User: The target is a CheC-like domain-containing protein from Pseudoalteromonas: MSKTNLLTELEQDYLVELFNIGIGKAADSLSQIVNQEIILSVPTVEYITIDDLNKKMAEHQDICSVSQSVQGTFSANSMLLFPEESSLEIVKKMLGEGYSNETIAELHQEGFTEIGNIVLNACIGSLGQSFQEEFKVGLPSYQIGSISKVLQTQEQENILFIRINLMLSESKVHGYLVFLLESLSFLQFKNMLNKMINGLLS

The starting design is a 75-residue minibinder: GVDVEKEMEEMKEEAKKVAKEKSPPLGKMLLFLVYMVLHFLESYLSSPFGSLSDEELVDDVKRRFSKIIDIFRKL

How does it sit on the target?

Advisor: Its second helix lays M29, F32, M36 and H39 across a helical surface that includes target I33, V34, M94 and I118. The following loop meets target E134–L139, and the third helix pairs R64 and K67 with target E114 and E110. All structures and binding effects here are computed, not measured. Each variant is compared with the reference, the best design so far.

User: What does F49→N/D60→S do?

Advisor: Loop residue F49 rests on target G128 and E134, and third-helix D60 on target L139. The variant underperforms in silico. No reliable pose emerges, so lost packing is only a possible cause.

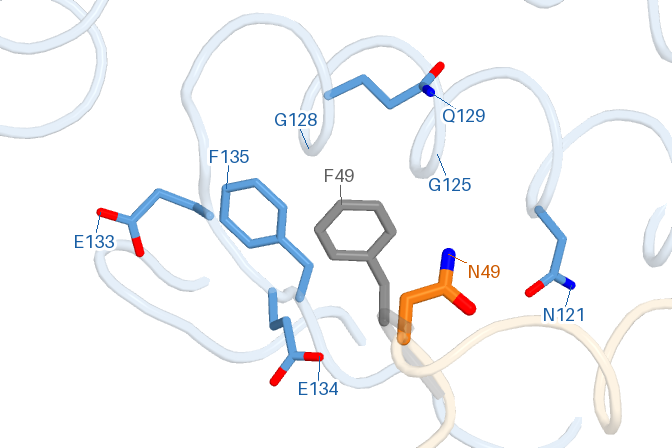
F49→N near target G128 and E134, with the old side chain gray, the new one orange and target residues blue. Each close-up shows one of several predicted models, with close polar atoms joined by dashes; the text follows the consensus of the predictions, so the two can differ.

User: And F40→W?

Advisor: F40, in the second helix, touches target N117. Computed binding goes up sharply, making this the reference. W40 keeps that contact and adds target N121 and P140, so the larger ring probably spans surface that phenylalanine cannot.

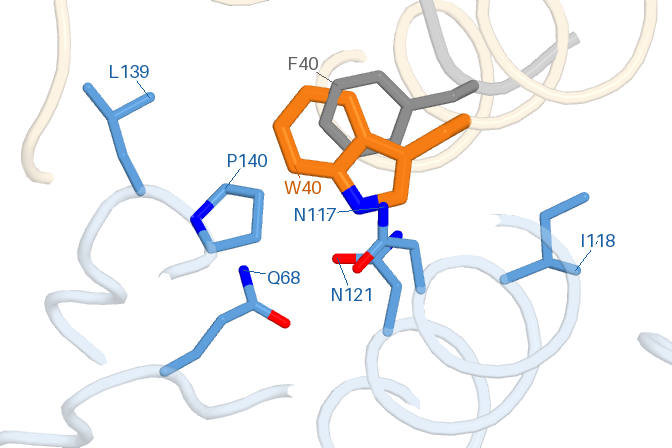
F40→W beside target N117, N121 and P140.

User: What about E56→F/I71→E, in the third helix?

Advisor: E56 grazes target L139, while I71 lies against target E106 and E110. Predicted binding is much weaker, with no dependable pose. E71 might repel those glutamates, but this pair cannot assign blame.

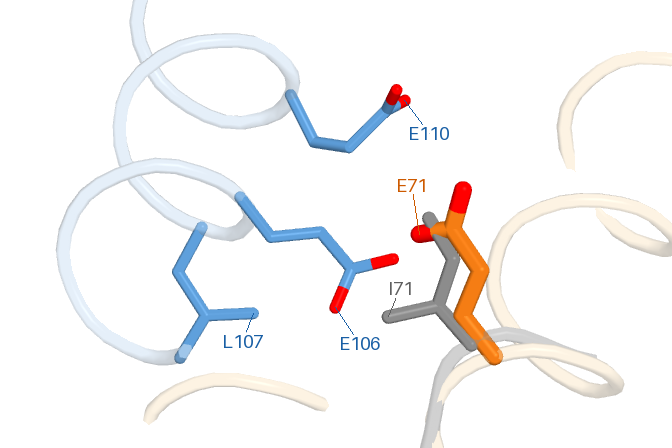
I71→E, overlaid on the earlier design's pose, near target E106, L107 and E110.

User: And E56→F alone?

Advisor: Replacing just that glutamate at the edge of target L139 is expected to reduce affinity greatly. F56 does settle against the leucine, so contacts don't explain the loss. This swap could account for the previous result without I71→E.

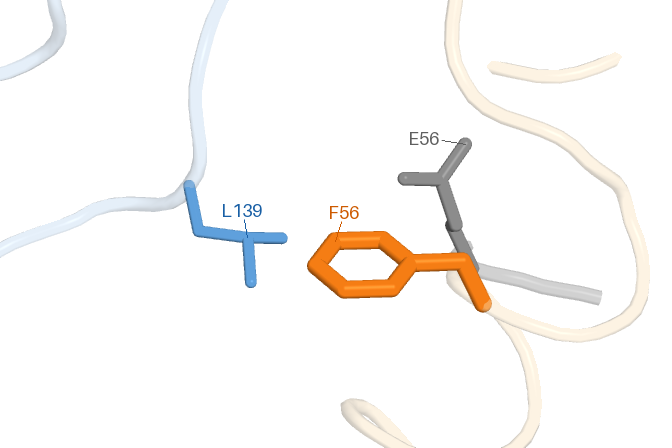
E56→F next to target L139.

User: How does P48→G/D60→Y fare?

Advisor: Loop residue P48 touches target G128 and shares a backbone hydrogen bond with target F135; D60 meets target L139. The modelled interface improves, and both swaps are kept. Y60 hydrogen-bonds to target N117 and covers target L139 and P140, while G48 only brushes target E134. Tyrosine's ring and hydroxyl plausibly suit this mixed patch, though loop flexibility may contribute.

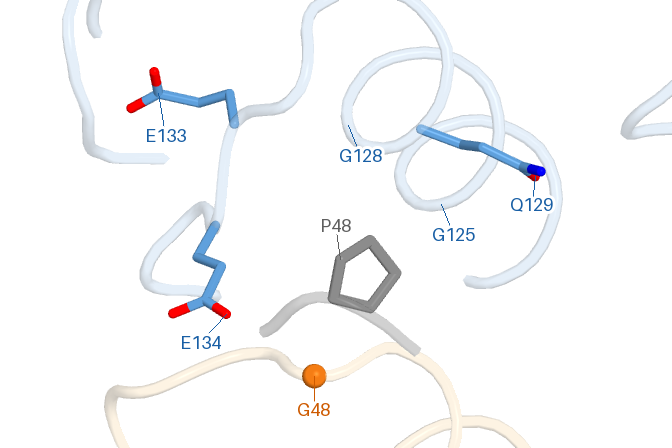
P48→G near target G128 and E134.

User: What happens with M29→L/F32→Y/L33→K, in the second helix?

Advisor: M29 contacts target M94 and L95, F32 target I33, V34 and M94, and L33 target E110. Computed binding goes down steeply. L29 and Y32 both lose target M94, although Y32 hydrogen-bonds to the backbone of target V34, and K33 hardly engages. Thinner hydrophobic packing may be responsible.

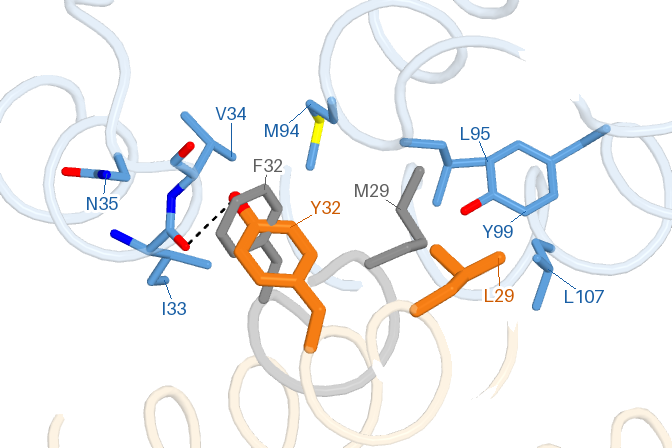
F32→Y and M29→L among target I33, V34, M94 and L95.

User: And W40→S/R63→I?

Advisor: W40 now covers target N117, I118, N121 and P140; third-helix R63 skims target L139. The modelled interface deteriorates badly. S40 offers just a hydrogen bond to target N117, and I63 makes no lasting contact. Losing the broad ring is the likelier cause.

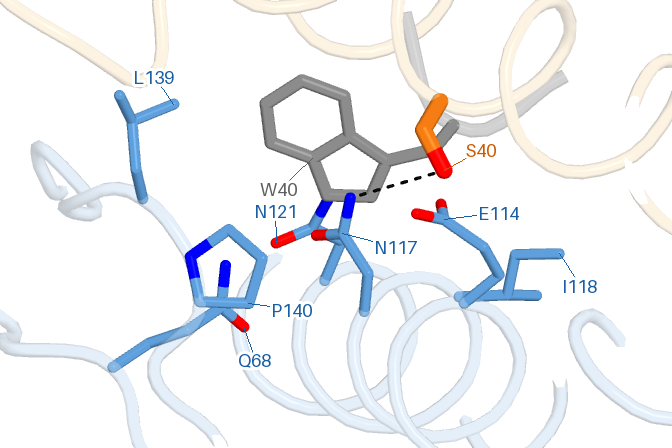
W40→S facing target N117, I118, N121 and P140.

User: What of Y60→N/R64→K?

Advisor: Y60 spans target N117, L139 and P140, while R64 forms salt bridges with target E110 and E114 and touches target T113. This variant heavily underperforms in silico. N60 retains only target L139, and K64 only target E114, suggesting that the smaller side chains cannot link as many partners.

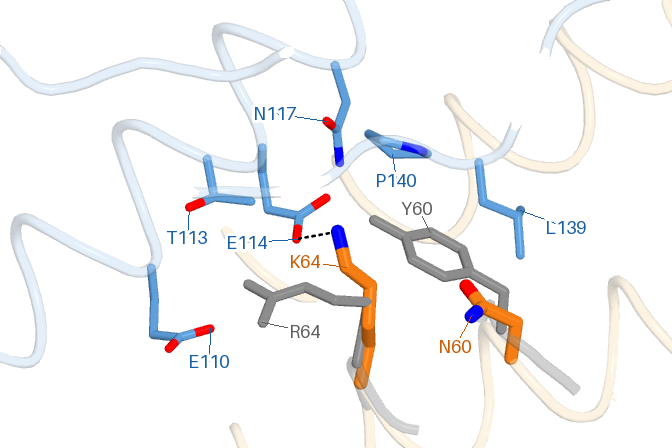
R64→K and Y60→N with target E110, E114, N117 and L139.

User: How about L26→G/F32→N/F49→Q?

Advisor: Second-helix L26 leans on target Y99, F32 on target I33, V34 and M94, and F49 now on target I124, G125 and V137. Predicted binding is weaker. G26 scarcely reaches its partner, N32 keeps only target V34, and Q49 only target V137. Each swap sheds nonpolar contact, so any could contribute.

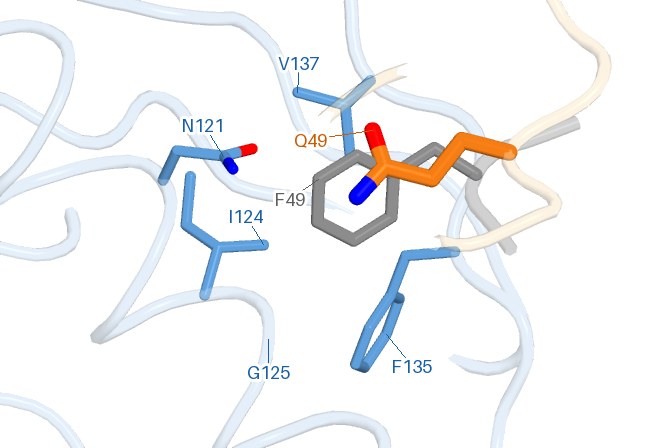
F49→Q beside target I124, G125 and V137.

User: What does F32→K/S51→G/R63→F do?

Advisor: F32 sits on target I33, V34 and M94. Loop residue S51 touches target K136 and hydrogen-bonds to the backbone of target V137, and R63 grazes target L139. The variant outperforms the reference in silico and replaces it. K32 lies along target V34 and L95 and hydrogen-bonds to the backbone of target M94 and L95, which may suit lysine's long stem and charged tip. G51 and F63 make little or no contact, but binder G50 gains a backbone bond to target V137. No single swap can take the credit.

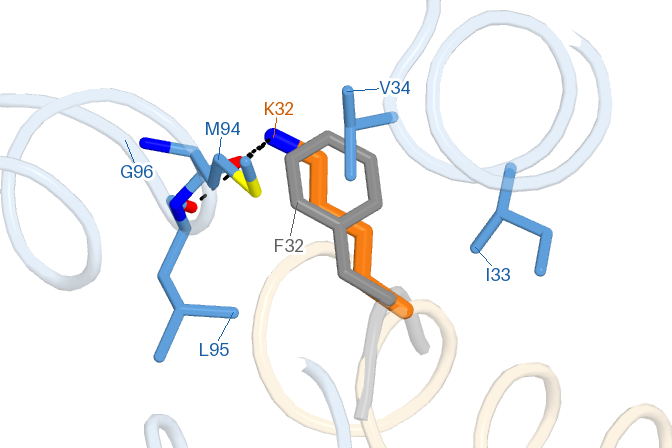
F32→K near target V34, M94 and L95.

User: And P25→E/K28→E/H39→Y, in the second helix?

Advisor: P25 and K28 lack stable contacts; H39 hydrogen-bonds to target S29 and touches target I33 and I118. Computed binding is about level, so the reference stays. Y39 reproduces histidine's contacts and the glutamates barely reach the target, which probably explains the tie.

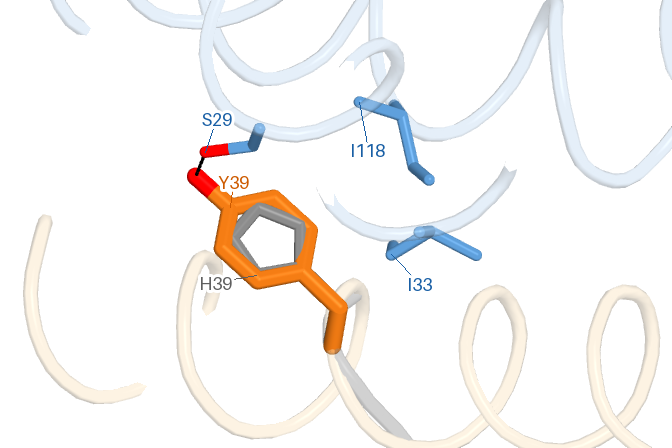
H39→Y against target S29, I33 and I118.

User: What about E10→K?

Advisor: E10, in the first helix, has no persistent target contact. Predicted binding is essentially unchanged, and the swap is not kept. K10 has none either, so the charge reversal is presumably too remote to matter.

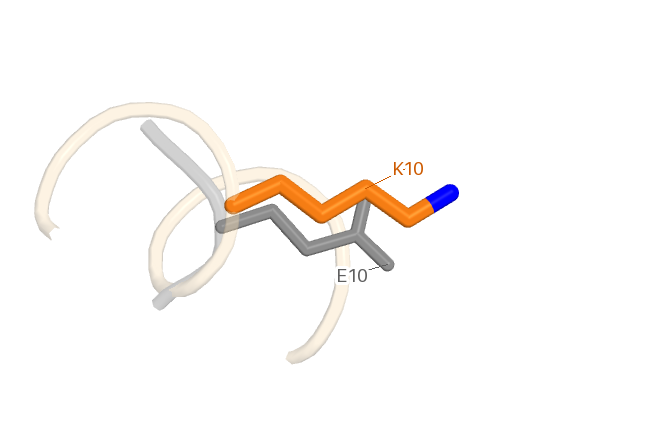
E10→K, with no target residue close enough to draw.

User: How does M36→W/L52→V/I71→N fare?

Advisor: M36 nestles among target L30, I33, E114, I115 and I118. Loop residue L52 touches target G138 and L139, and I71 target E110. The combination is expected to reduce affinity substantially. W36 shifts toward target V34, M94 and L95, where binder K32 loses contacts, suggesting crowding. V52 keeps leucine's partners, while N71 makes only glancing contact.

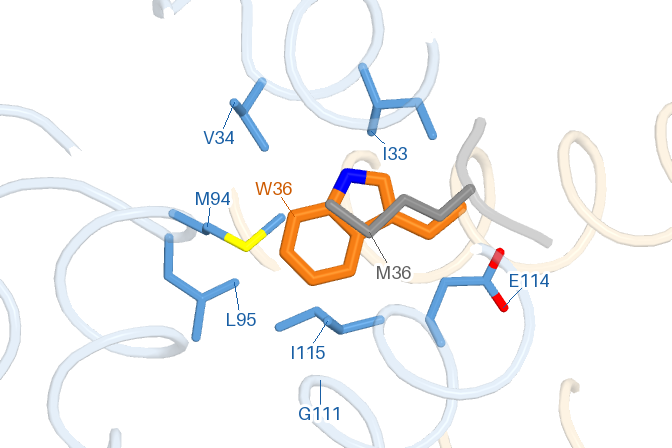
M36→W among target I33, V34, M94 and L95.

User: And V37→N/H39→Y/F49→K?

Advisor: Second-helix V37 meets target E114, H39 target S29, I33 and I118, and F49 target I124, G125 and V137. Computed binding goes down a long way. N37 keeps its partner, Y39 loses target I118, and K49 merely brushes target G125. Since Y39 is tolerated in another variant, suspicion falls on the other swaps, especially the loss of the ring at 49.

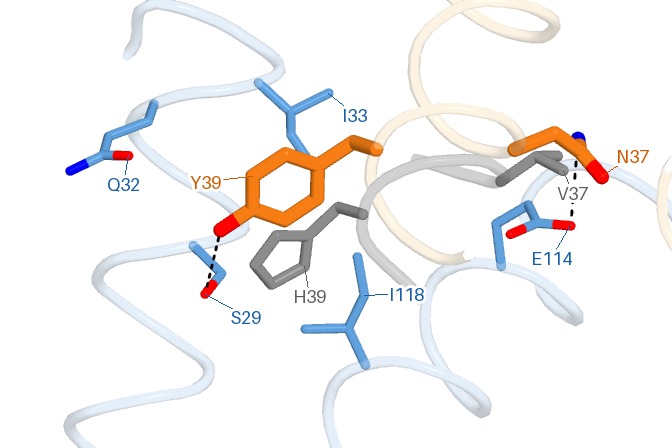
H39→Y and V37→N near target S29, I33 and E114.

User: What does L52→V do alone?

Advisor: L52 rests on target G138 and L139. The variant performs about equally in silico, leaving the reference in place. V52 touches both, so a smaller hydrophobe seems sufficient. That points to M36→W or I71→N in the earlier triple swap.

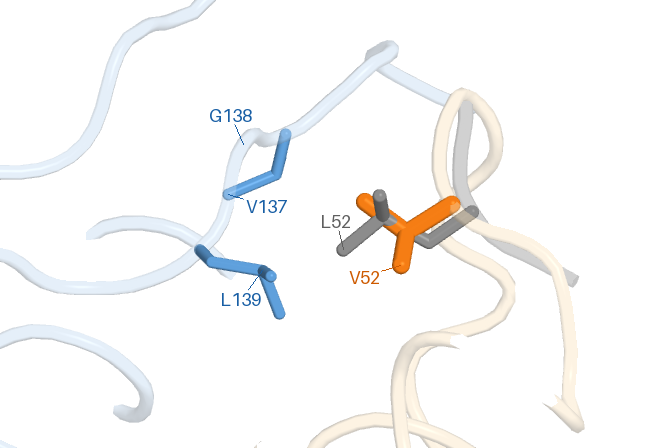
L52→V beside target G138 and L139.

User: What about M36→D/S43→H/R64→K?

Advisor: M36 fills the site around target L30, I115 and I118, second-helix S43 hydrogen-bonds to target N121, and R64 pairs with target E110 and E114. Predicted binding is far weaker, and the pose shifts. D36 lands near target E114, H43 loses the hydrogen bond, and K64 keeps both salt bridges. An acid beside another acid in a greasy site is a likely cause, though not an isolated one.

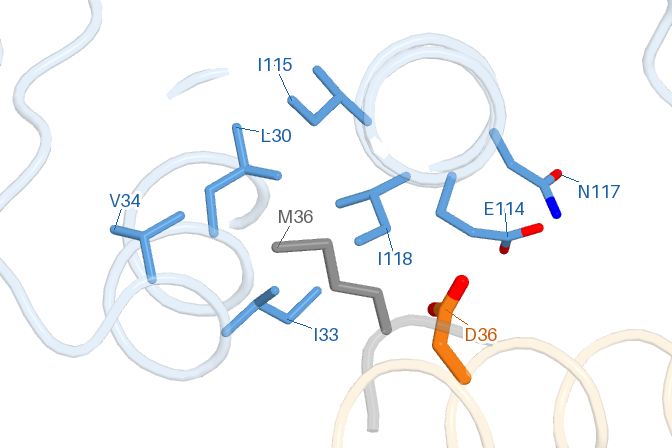
M36→D among target L30, I33, E114 and I118.

User: Which design comes out best?

Advisor: The one carrying F32→K/F40→W/P48→G/S51→G/D60→Y/R63→F, which far outperforms the start in silico and has a confidently modelled interface.

Its sequence is: GVDVEKEMEEMKEEAKKVAKEKSPPLGKMLLKLVYMVLHWLESYLSSGFGGLSDEELVDYVKFRFSKIIDIFRKL

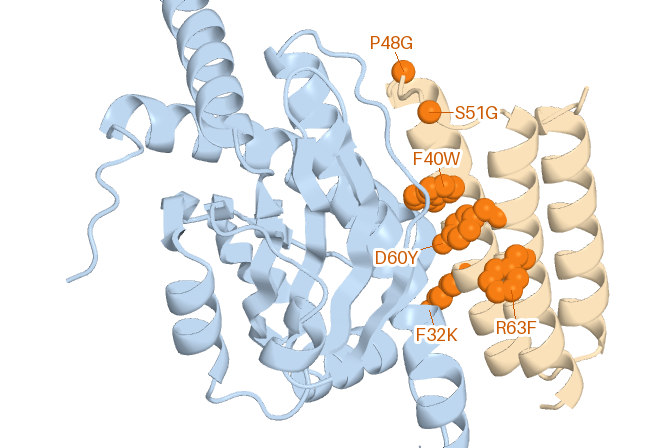
The final complex, with the target pale blue, the binder pale orange and side chains that differ from the start as orange spheres.

User: What does this target want from a binder?

Advisor: Most clearly, the predictions favor tryptophan at binder position 40, spanning target N117, N121 and P140. Evidence from combined swaps also favors a flexible hydrophobe at 36, phenylalanine at 49 against target I124 and V137, and tyrosine at 60 linking target N117 to the nearby loop. Lysine at 32 appears to suit the backbone of target M94 and L95, and arginine at 64 the acidic target pair E110 and E114, with nonpolar support from binder positions 29, 33 and 71.

The predictions tolerate lysine at 10, tyrosine at 39 and valine at 52. They disfavor phenylalanine at 56 and, less certainly, bulky or acidic residues at 36, small ones at 40 or 60, and polar ones at 49.